Side-chain swaps in a minibinder against an archaeal HEPN domain protein

A tyrosine, offering both an aromatic ring and a hydroxyl, sits on the last strand of the target, a HEPN domain-containing protein from Archaea. The site also takes in another strand and a helical face of aliphatic and acidic residues. Every binding verdict here is computed from predicted structures; nothing is measured.

Target sequence: MVRSYVKVYGPPVLKAIKALEGVAVEMSKAVDLKFSHKCIPFPRHLQSDTRDFEQYLQNMKRTYVDCYEPVKIISEATQMLGEHDFFFEWSEEPSLEQLETLIEKIDDALKSLGCYYTITTK

Starting binder, 93 residues: QNEREILRLRNRVARGLRAYAERDDAGAADRAIRRLGRRFGVRDEDTISKFEDKRVVIFFRGDGVTESMSFDLKGADFDMTAFEITEDAARLQ

A model of the two together, with the target as the first chain:
């Protein structure tokens, strides 16, 4: 199992994460691809403040995964994020052509947001 | 010392990307990118750059890791700072 880890630089990070979720949903229609990101399901801020935890879960379900069954395309390996904001999880090592397609879709999804990103596939 | 060499190599890549954007000279960009890859110990066959429609996608492969970055050069204001930030962030241990 191979993951393409994304780090986003510059605001707006949360909108970028949502756009990347849309890319993962689109890609999952053609390849066996899952994703996770730092807002699923135990974001850092919940360890210090749980008042909005239930609201956060409802917003996440509606915002990121409402149109799809989250358990089928969200990876259980969120703890593997490290310093990254998002990862795509491939069932098999992706070809360079698959990585090019992913990058093209990410560029299209983020072009109006004014942020930059890196991808490390390992 | 080491940082100055890396900065020189990045500046060559930036100039090569401008040559591609302004004169369609992908060869200059490709040579600069390969030279940068060699500084990181990446073989030429594992440094892959793809040029299409004023857009460049760069891959550095090695030891089970592929670093990727892309640049859209259609804008008038390609920014060396954006390149430096993206390349530095892609340098993972």
């Amino acid at each position: 199992m191979v993951r393409s880890y994304v780090k986003v630089y510059g605001p707006p990070v949360l909108k970028a994460i949502k756009a990347l979720e849309g890319v993962a949903v689109e890609m999952s229609k053609a390849v066996d691809l899952k994703f996770s990101h730092k807002c699923i399901p135990f974001p850092r801020h919940l360890q210090s403040d749980t008042r909005d935890f239930e609201q956060y879960l409802q917003n996440m379900k509606r915002t990121y995964v409402d149109c799809y069954e989250p358990v089928k395309i969200i990876s259980e390996a969120t703890q593997m994020l490290g310093e990254h904001d998002f990862f795509f999880e491939w069932s098999e090592e992706p070809s360079l052509e698959q990585l090019e397609t992913l990058i093209e879709k990410i560029d299209d999804a983020l072009k109006s947001l004014g942020c930059y990103y890196t991808i490390t596939t390992k | 010392q080491n940082e100055r060499e890396i900065l020189r190599l990045r500046n060559r890549v930036a100039r090569g990307l401008r040559a591609y954007a302004e004169r369609d000279d992908a060869g200059a960009a490709d040579r600069a990118i390969r030279r940068l890859g060699r500084r990181f110990g990446v073989r030429d066959e594992d440094t892959i750059s793809k040029f299409e429609d004023k857009r460049v996608v760069i891959f550095f492969r090695g030891d089970g890791v592929t670093e990727s970055m892309s640049f859209d050069l259609k804008g008038a204001d390609f920014d060396m700072t954006a390149f430096e930030i993206t390349e530095d962030a892609a340098r993972l241990q």

At the start, the binder's third strand pairs with the target's last, through backbone hydrogen bonds from T66 to target T121 and from S68 to target I119. Binder F59 rests on the helical face, where K50 and R55 form salt bridges with target E100 and D107. Below, residues are the binder's unless marked as the target's.

Mutant 1. T81V is predicted to stabilize the complex greatly. Neither threonine nor valine at this position in helix 3 keeps a steady contact with the target. Elsewhere, R55 now leans on target D107, M69 on target T118 and F71 on target Y116. Trading a hydroxyl for a methyl may help indirectly, by changing how the helix sits within the binder. This becomes the working design.

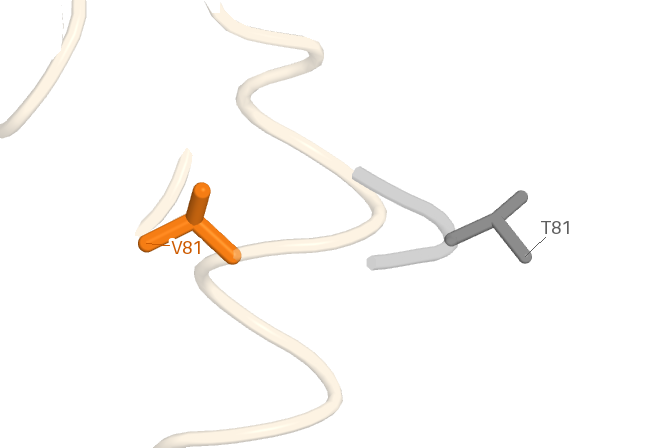
T81V, with the old binder laid onto the new pose, the old side chain gray and the new one orange; target residues, blue in close-ups, are too distant to appear. Only one of the repeated predictions is pictured each time, with dashes for its possible hydrogen bonds; the text counts only contacts that most of the models share.

Mutant 2. Against the working design, the E84V mutant is predicted to bind far more weakly. E84, in helix 3, lies against target Y116 and hydrogen-bonds to it. Valine holds no lasting contact, and the binder shifts on the target. In this background, nothing appears to make up for the lost anchor. The swap is set aside.

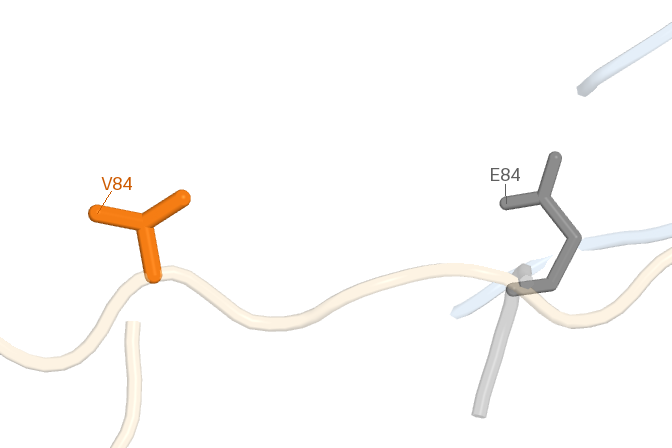
E84V, with the old binder laid onto the new pose and no target residue near enough to draw.

Mutant 3. With T66S, modelled binding drops sharply. Serine preserves the backbone hydrogen bond from strand 3 to target T121. S70 gains contact with target Y117 and D88 with target T118, while K50 loses its packing against target E100. These changes hardly explain the drop; threonine's branched side chain may better support the strand. T66 stays.

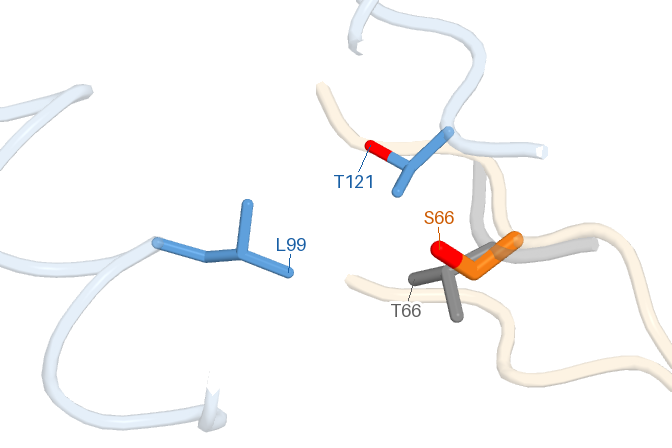
T66S beside target L99 and T121.

Mutant 4. For R55Y/S68W/S70K, the computed call is much worse. The complex cannot be placed reliably, so the new contacts are unknown. Previously, R55 in strand 2 and S70 in strand 3 both bonded to target D107, and the S68 backbone paired with target I119. Losing the arginine's salt bridge or crowding the strand with larger residues could be responsible. None of the swaps is kept.

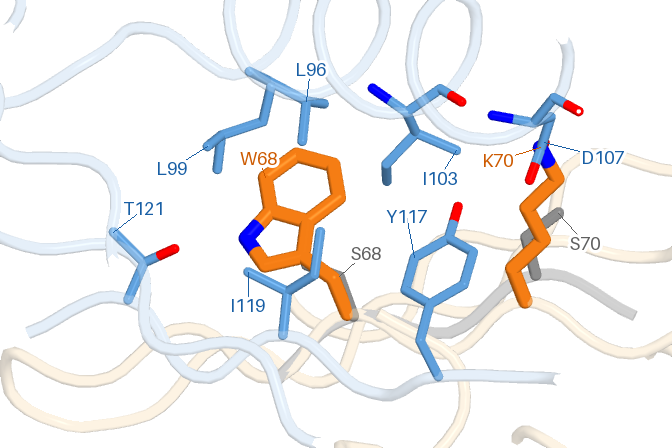
S68W and S70K laid onto the earlier pose, among target residues including I103, D107 and I119.

Mutant 5. T66I/E84V/D88A stabilizes the modelled complex. I66 keeps the backbone bond to target T121 and adds nonpolar contact with target L99. V84 gives up the glutamate's hold on target Y116 and settles against target Y9, while A88, like the aspartate, only grazes target T118. M80 now meets both tyrosines and V81 meets target Y116, although K50, R55 and V57 lose some packing on the helical face. The new hydrophobic cover may explain why E84V is tolerated here, but no single swap can take the credit. All three enter the working design.

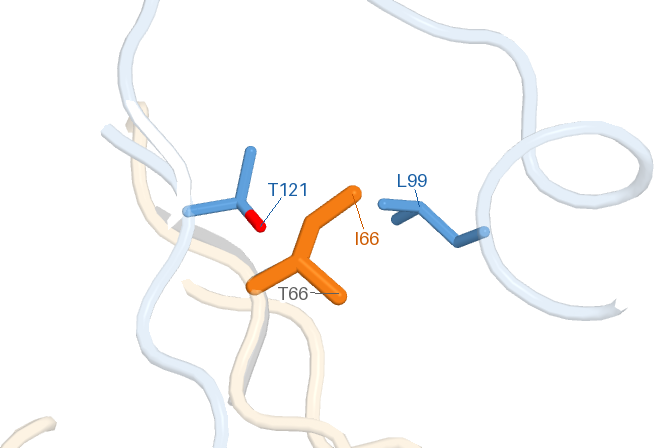
T66I beside target L99 and T121.

Mutant 6. The E67Y mutant is expected to bind more weakly than the working design. Tyrosine on strand 3 still touches target T120 but lacks the glutamate's hydrogen bond to it. In helix 3, E87 loses its packing on target Y9, and R91 its hydrogen bonds to target Y9 and T118. The ring seems a poor trade for these interactions, and E67 stays.

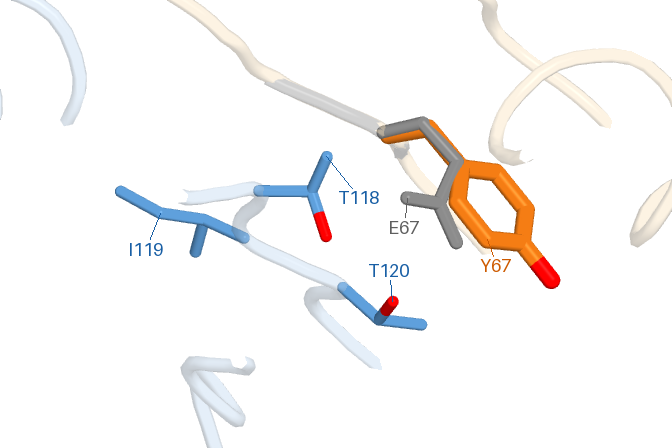
E67Y with target T118, I119 and T120.

Mutant 7. With F71V, predicted binding holds about steady. Both side chains reach target Y116 from strand 3, suggesting that a smaller hydrophobic group suffices. Added contacts from R55 to target D107 and from V65 to target K122 bring no clear gain. The working design keeps F71.

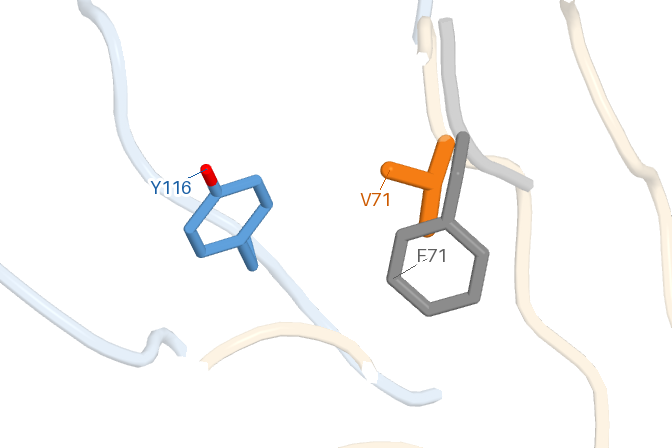
F71V next to target Y116.

Mutant 8. On V57A/F59D/V84F, the prediction is far worse. In strand 2, F59 had covered target L96, E100 and I103; aspartate only brushes target I103, and A57 loses the valine's faint contact there. F84 spans target Y9 and Y116, but M80, F83 and E87 each lose an interaction with target Y9. Putting a charge by the hydrophobic patch is a plausible cause, though it is not tested alone. The set is dropped.

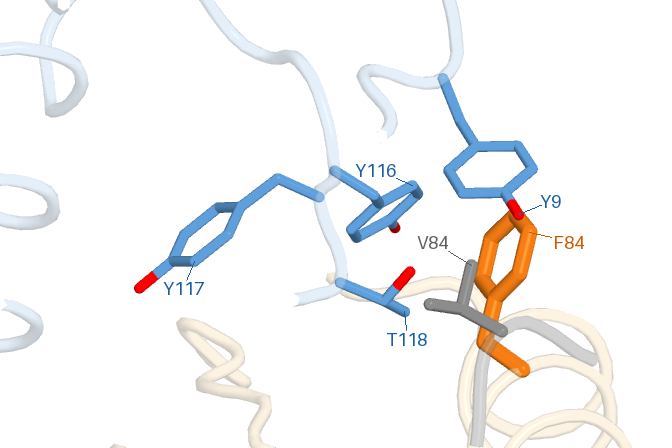
V84F with target Y9, Y116, Y117 and T118.

Mutant 9. V65H leaves the predicted stability of the complex essentially unchanged. Valine in strand 3 skims target T120, T121 and K122, whereas histidine rests more fully on target T120. That extra contact at the end of the paired strands apparently adds little, and V65 stays.

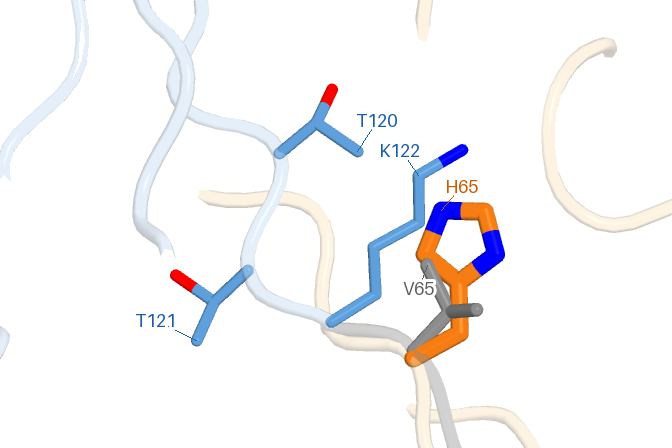
V65H alongside target T120, T121 and K122.

Mutant 10. The V81F mutant and the working design are predicted to bind about equally. Phenylalanine takes over the valine's contact with target Y116. D77 also gains packing and a hydrogen bond there, and K50 closes on target E100. This helix position seems to accept either size of nonpolar side chain. V81 is retained.

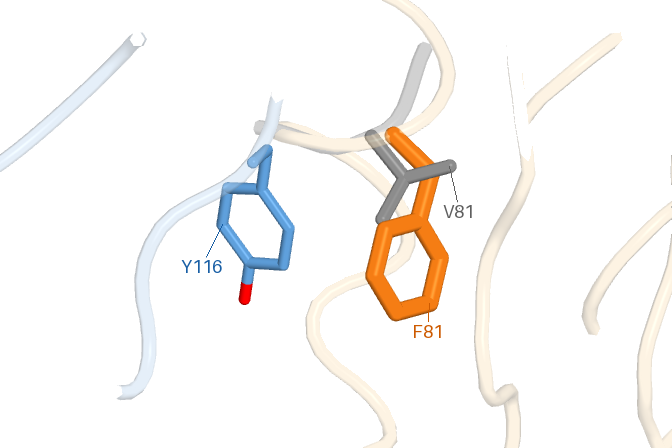
V81F next to target Y116.

Mutant 11. With I66Q/E67L/S68N, computed binding falls steeply. Strand 3 keeps its backbone bonds to target T121 and I119, and N68 gains contact with target I103. However, Q66 loses the packing on target L99, and L67 cannot form the side-chain hydrogen bond to target T120. Backbone pairing alone thus appears insufficient. The working design stands.

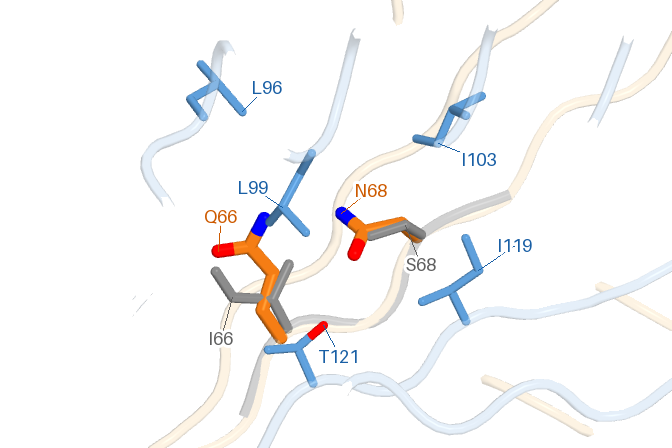
I66Q and S68N with target L96, L99, I103, I119 and T121.

Mutant 12. For K50D/E67L/S70Y, the modelled call is much worse. D50, in strand 1, gives up the salt bridge to target E100, and L67 loses the hydrogen bond to target T120. Y70 lies against target D107 without the serine's bond. F59 and I66 also lose packing on the helical face. Three polar links vanish together, so their costs cannot be separated. Nothing is carried forward.

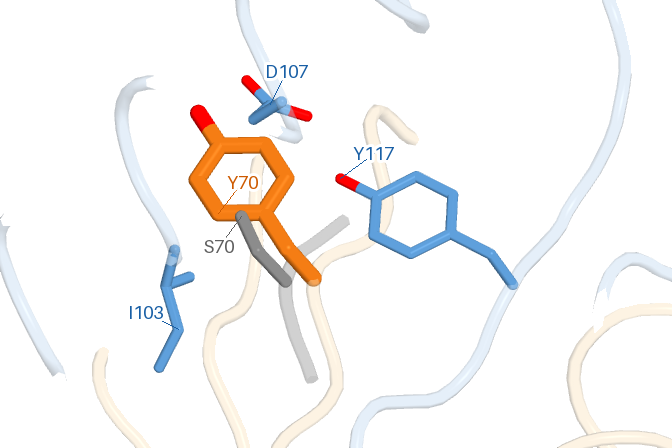
S70Y with target I103, D107 and Y117.

Mutant 13. V65E is predicted to destabilize the complex. Glutamate contacts target T120 and K122 more fully than valine does, but forms no salt bridge with the lysine. The contacts do not explain the loss; the cost of partly shielding a charge from water might. V65 stays.

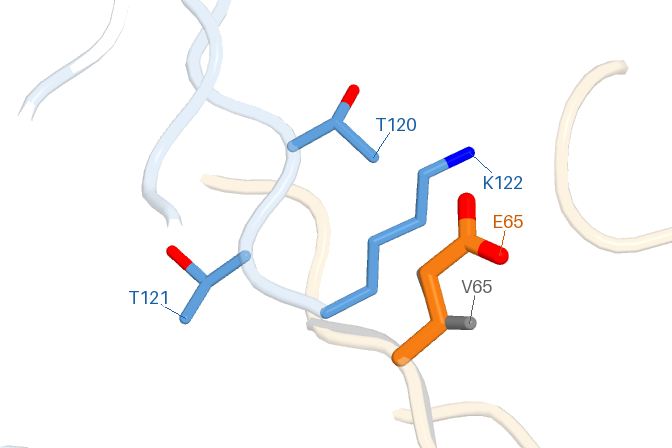
V65E alongside target T120, T121 and K122.

Mutant 14. Compared with the working design, the S70N mutant has weaker predicted binding. Asparagine touches target I103 but gives up the hydrogen bond to target D107. The short serine hydroxyl probably fits the space between strand 3 and this carboxylate better. S70 is kept.

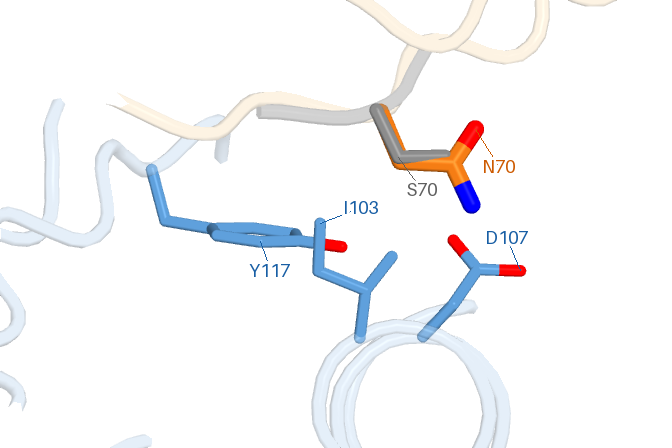
S70N with target I103, D107 and Y117.

Mutant 15. With I48F/E67N/S70H, binding drops heavily in the model. F48, in strand 1, loses the isoleucine's marginal contact with target L96. N67 and H70 preserve the hydrogen bonds to target T120 and D107, and H70 also presses on target I103 and D107. Yet R55 loses its salt bridge to target D107, perhaps crowded out by the histidine. All three swaps are discarded.

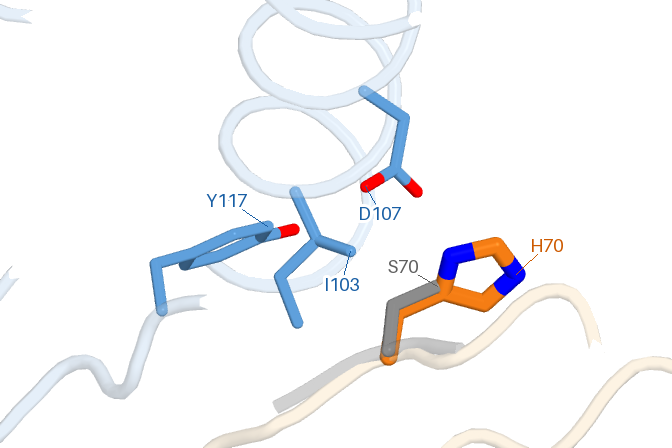
S70H with target I103, D107 and Y117.

Mutant 16. On R55E/A76L/A88E, the computed verdict is far worse. E55 replaces the salt bridge with a negative charge close to target D107. Loop residue L76 and helix residue E88 turn light contacts into fuller ones with target Y116 and T118, but M80, V81 and F83 each lose a contact with the target's tyrosines. Charge repulsion and a disturbed helix 3 may both contribute. The working design is unchanged.

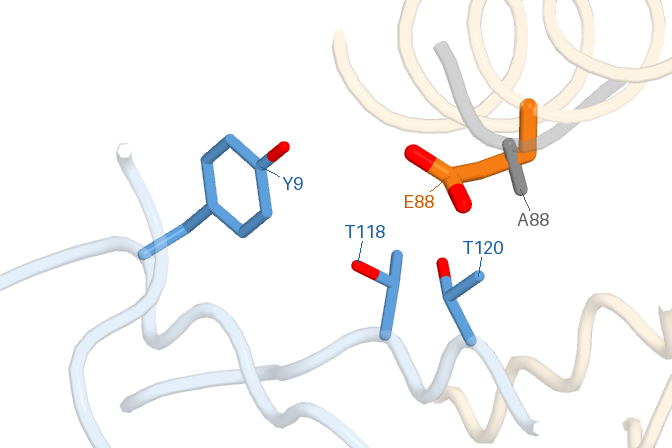
A88E with target Y9, T118 and T120.

Mutant 17. V65Q/S70Y/A88T strongly destabilizes the predicted complex. Q65 reaches target K122, and T88 stays at the fringe of target T118. Y70 covers target I103 and D107 but loses the serine's hydrogen bond. The R55 salt bridge and E87's hold on target Y9 also disappear. Bulk at position 70 is again a suspect, though not isolated here. The set is dropped.

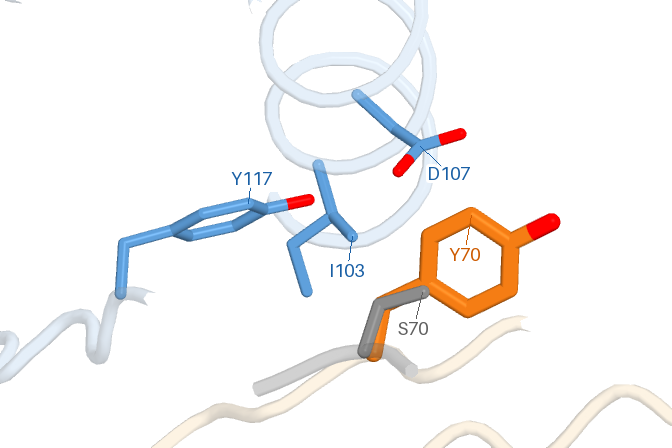
S70Y near target I103, D107 and Y117.

Mutant 18. The V65L mutant is expected to bind about as well as the working design. Leucine firms up the valine's light contact with target T120, as histidine does, again without evident benefit. V65 stays.

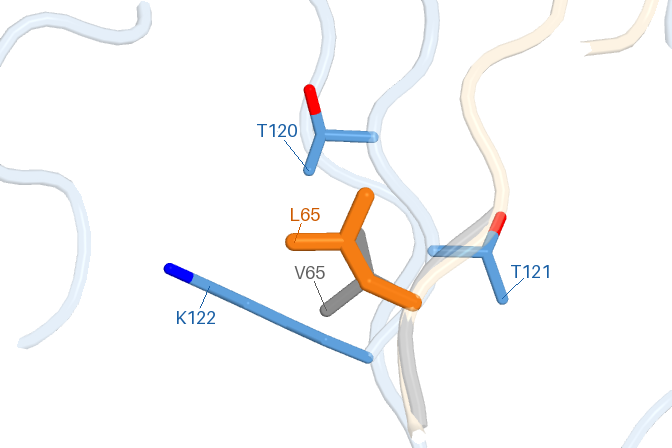
V65L alongside target T120, T121 and K122.

The best design is mutant 5, carrying T66I/T81V/E84V/D88A relative to the start. Its interface is confidently modelled, and its predicted binding is far better than that of the starting binder.

Final sequence: QNEREILRLRNRVARGLRAYAERDDAGAADRAIRRLGRRFGVRDEDTISKFEDKRVVIFFRGDGVIESMSFDLKGADFDMVAFVITEAAARLQ

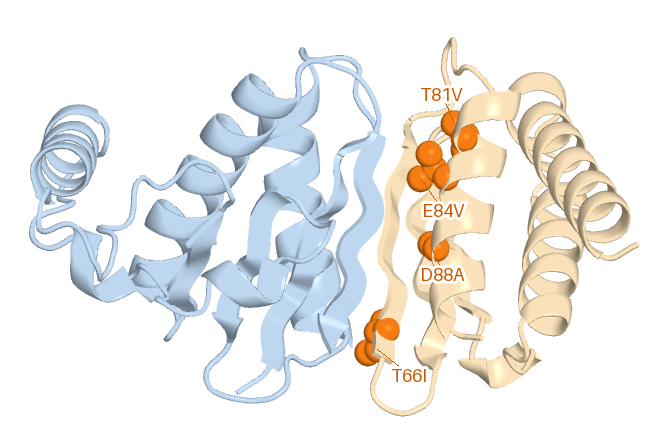
The final complex, with the target pale blue, the binder pale orange and side chains that differ from the start as orange spheres.

Against this target, the predictions favor a strand whose backbone pairs with target I119 and T121. Along it they prefer a branched, nonpolar residue at 66 by target L99, a hydrogen-bonding side chain at 67 for target T120, and a small serine at 70 for target D107. On the helical face, the favored design places F59 over target L96 and I103, with positive K50 and R55 opposite target E100 and D107, although these positions change only in combinations. Hydrophobic residues at 71, 80, 81, 83 and 84 cover target Y9 and Y116, and E87 and R91 add hydrogen bonds to target Y9. Positions 71 and 81 take valine or phenylalanine, and 65 takes valine, leucine or histidine. The predictions disfavor glutamate at 65, serine at 66, tyrosine at 67, larger residues at 70, and removing E84 without compensating packing. Less directly, they also argue against acids at 50, 55 and 59.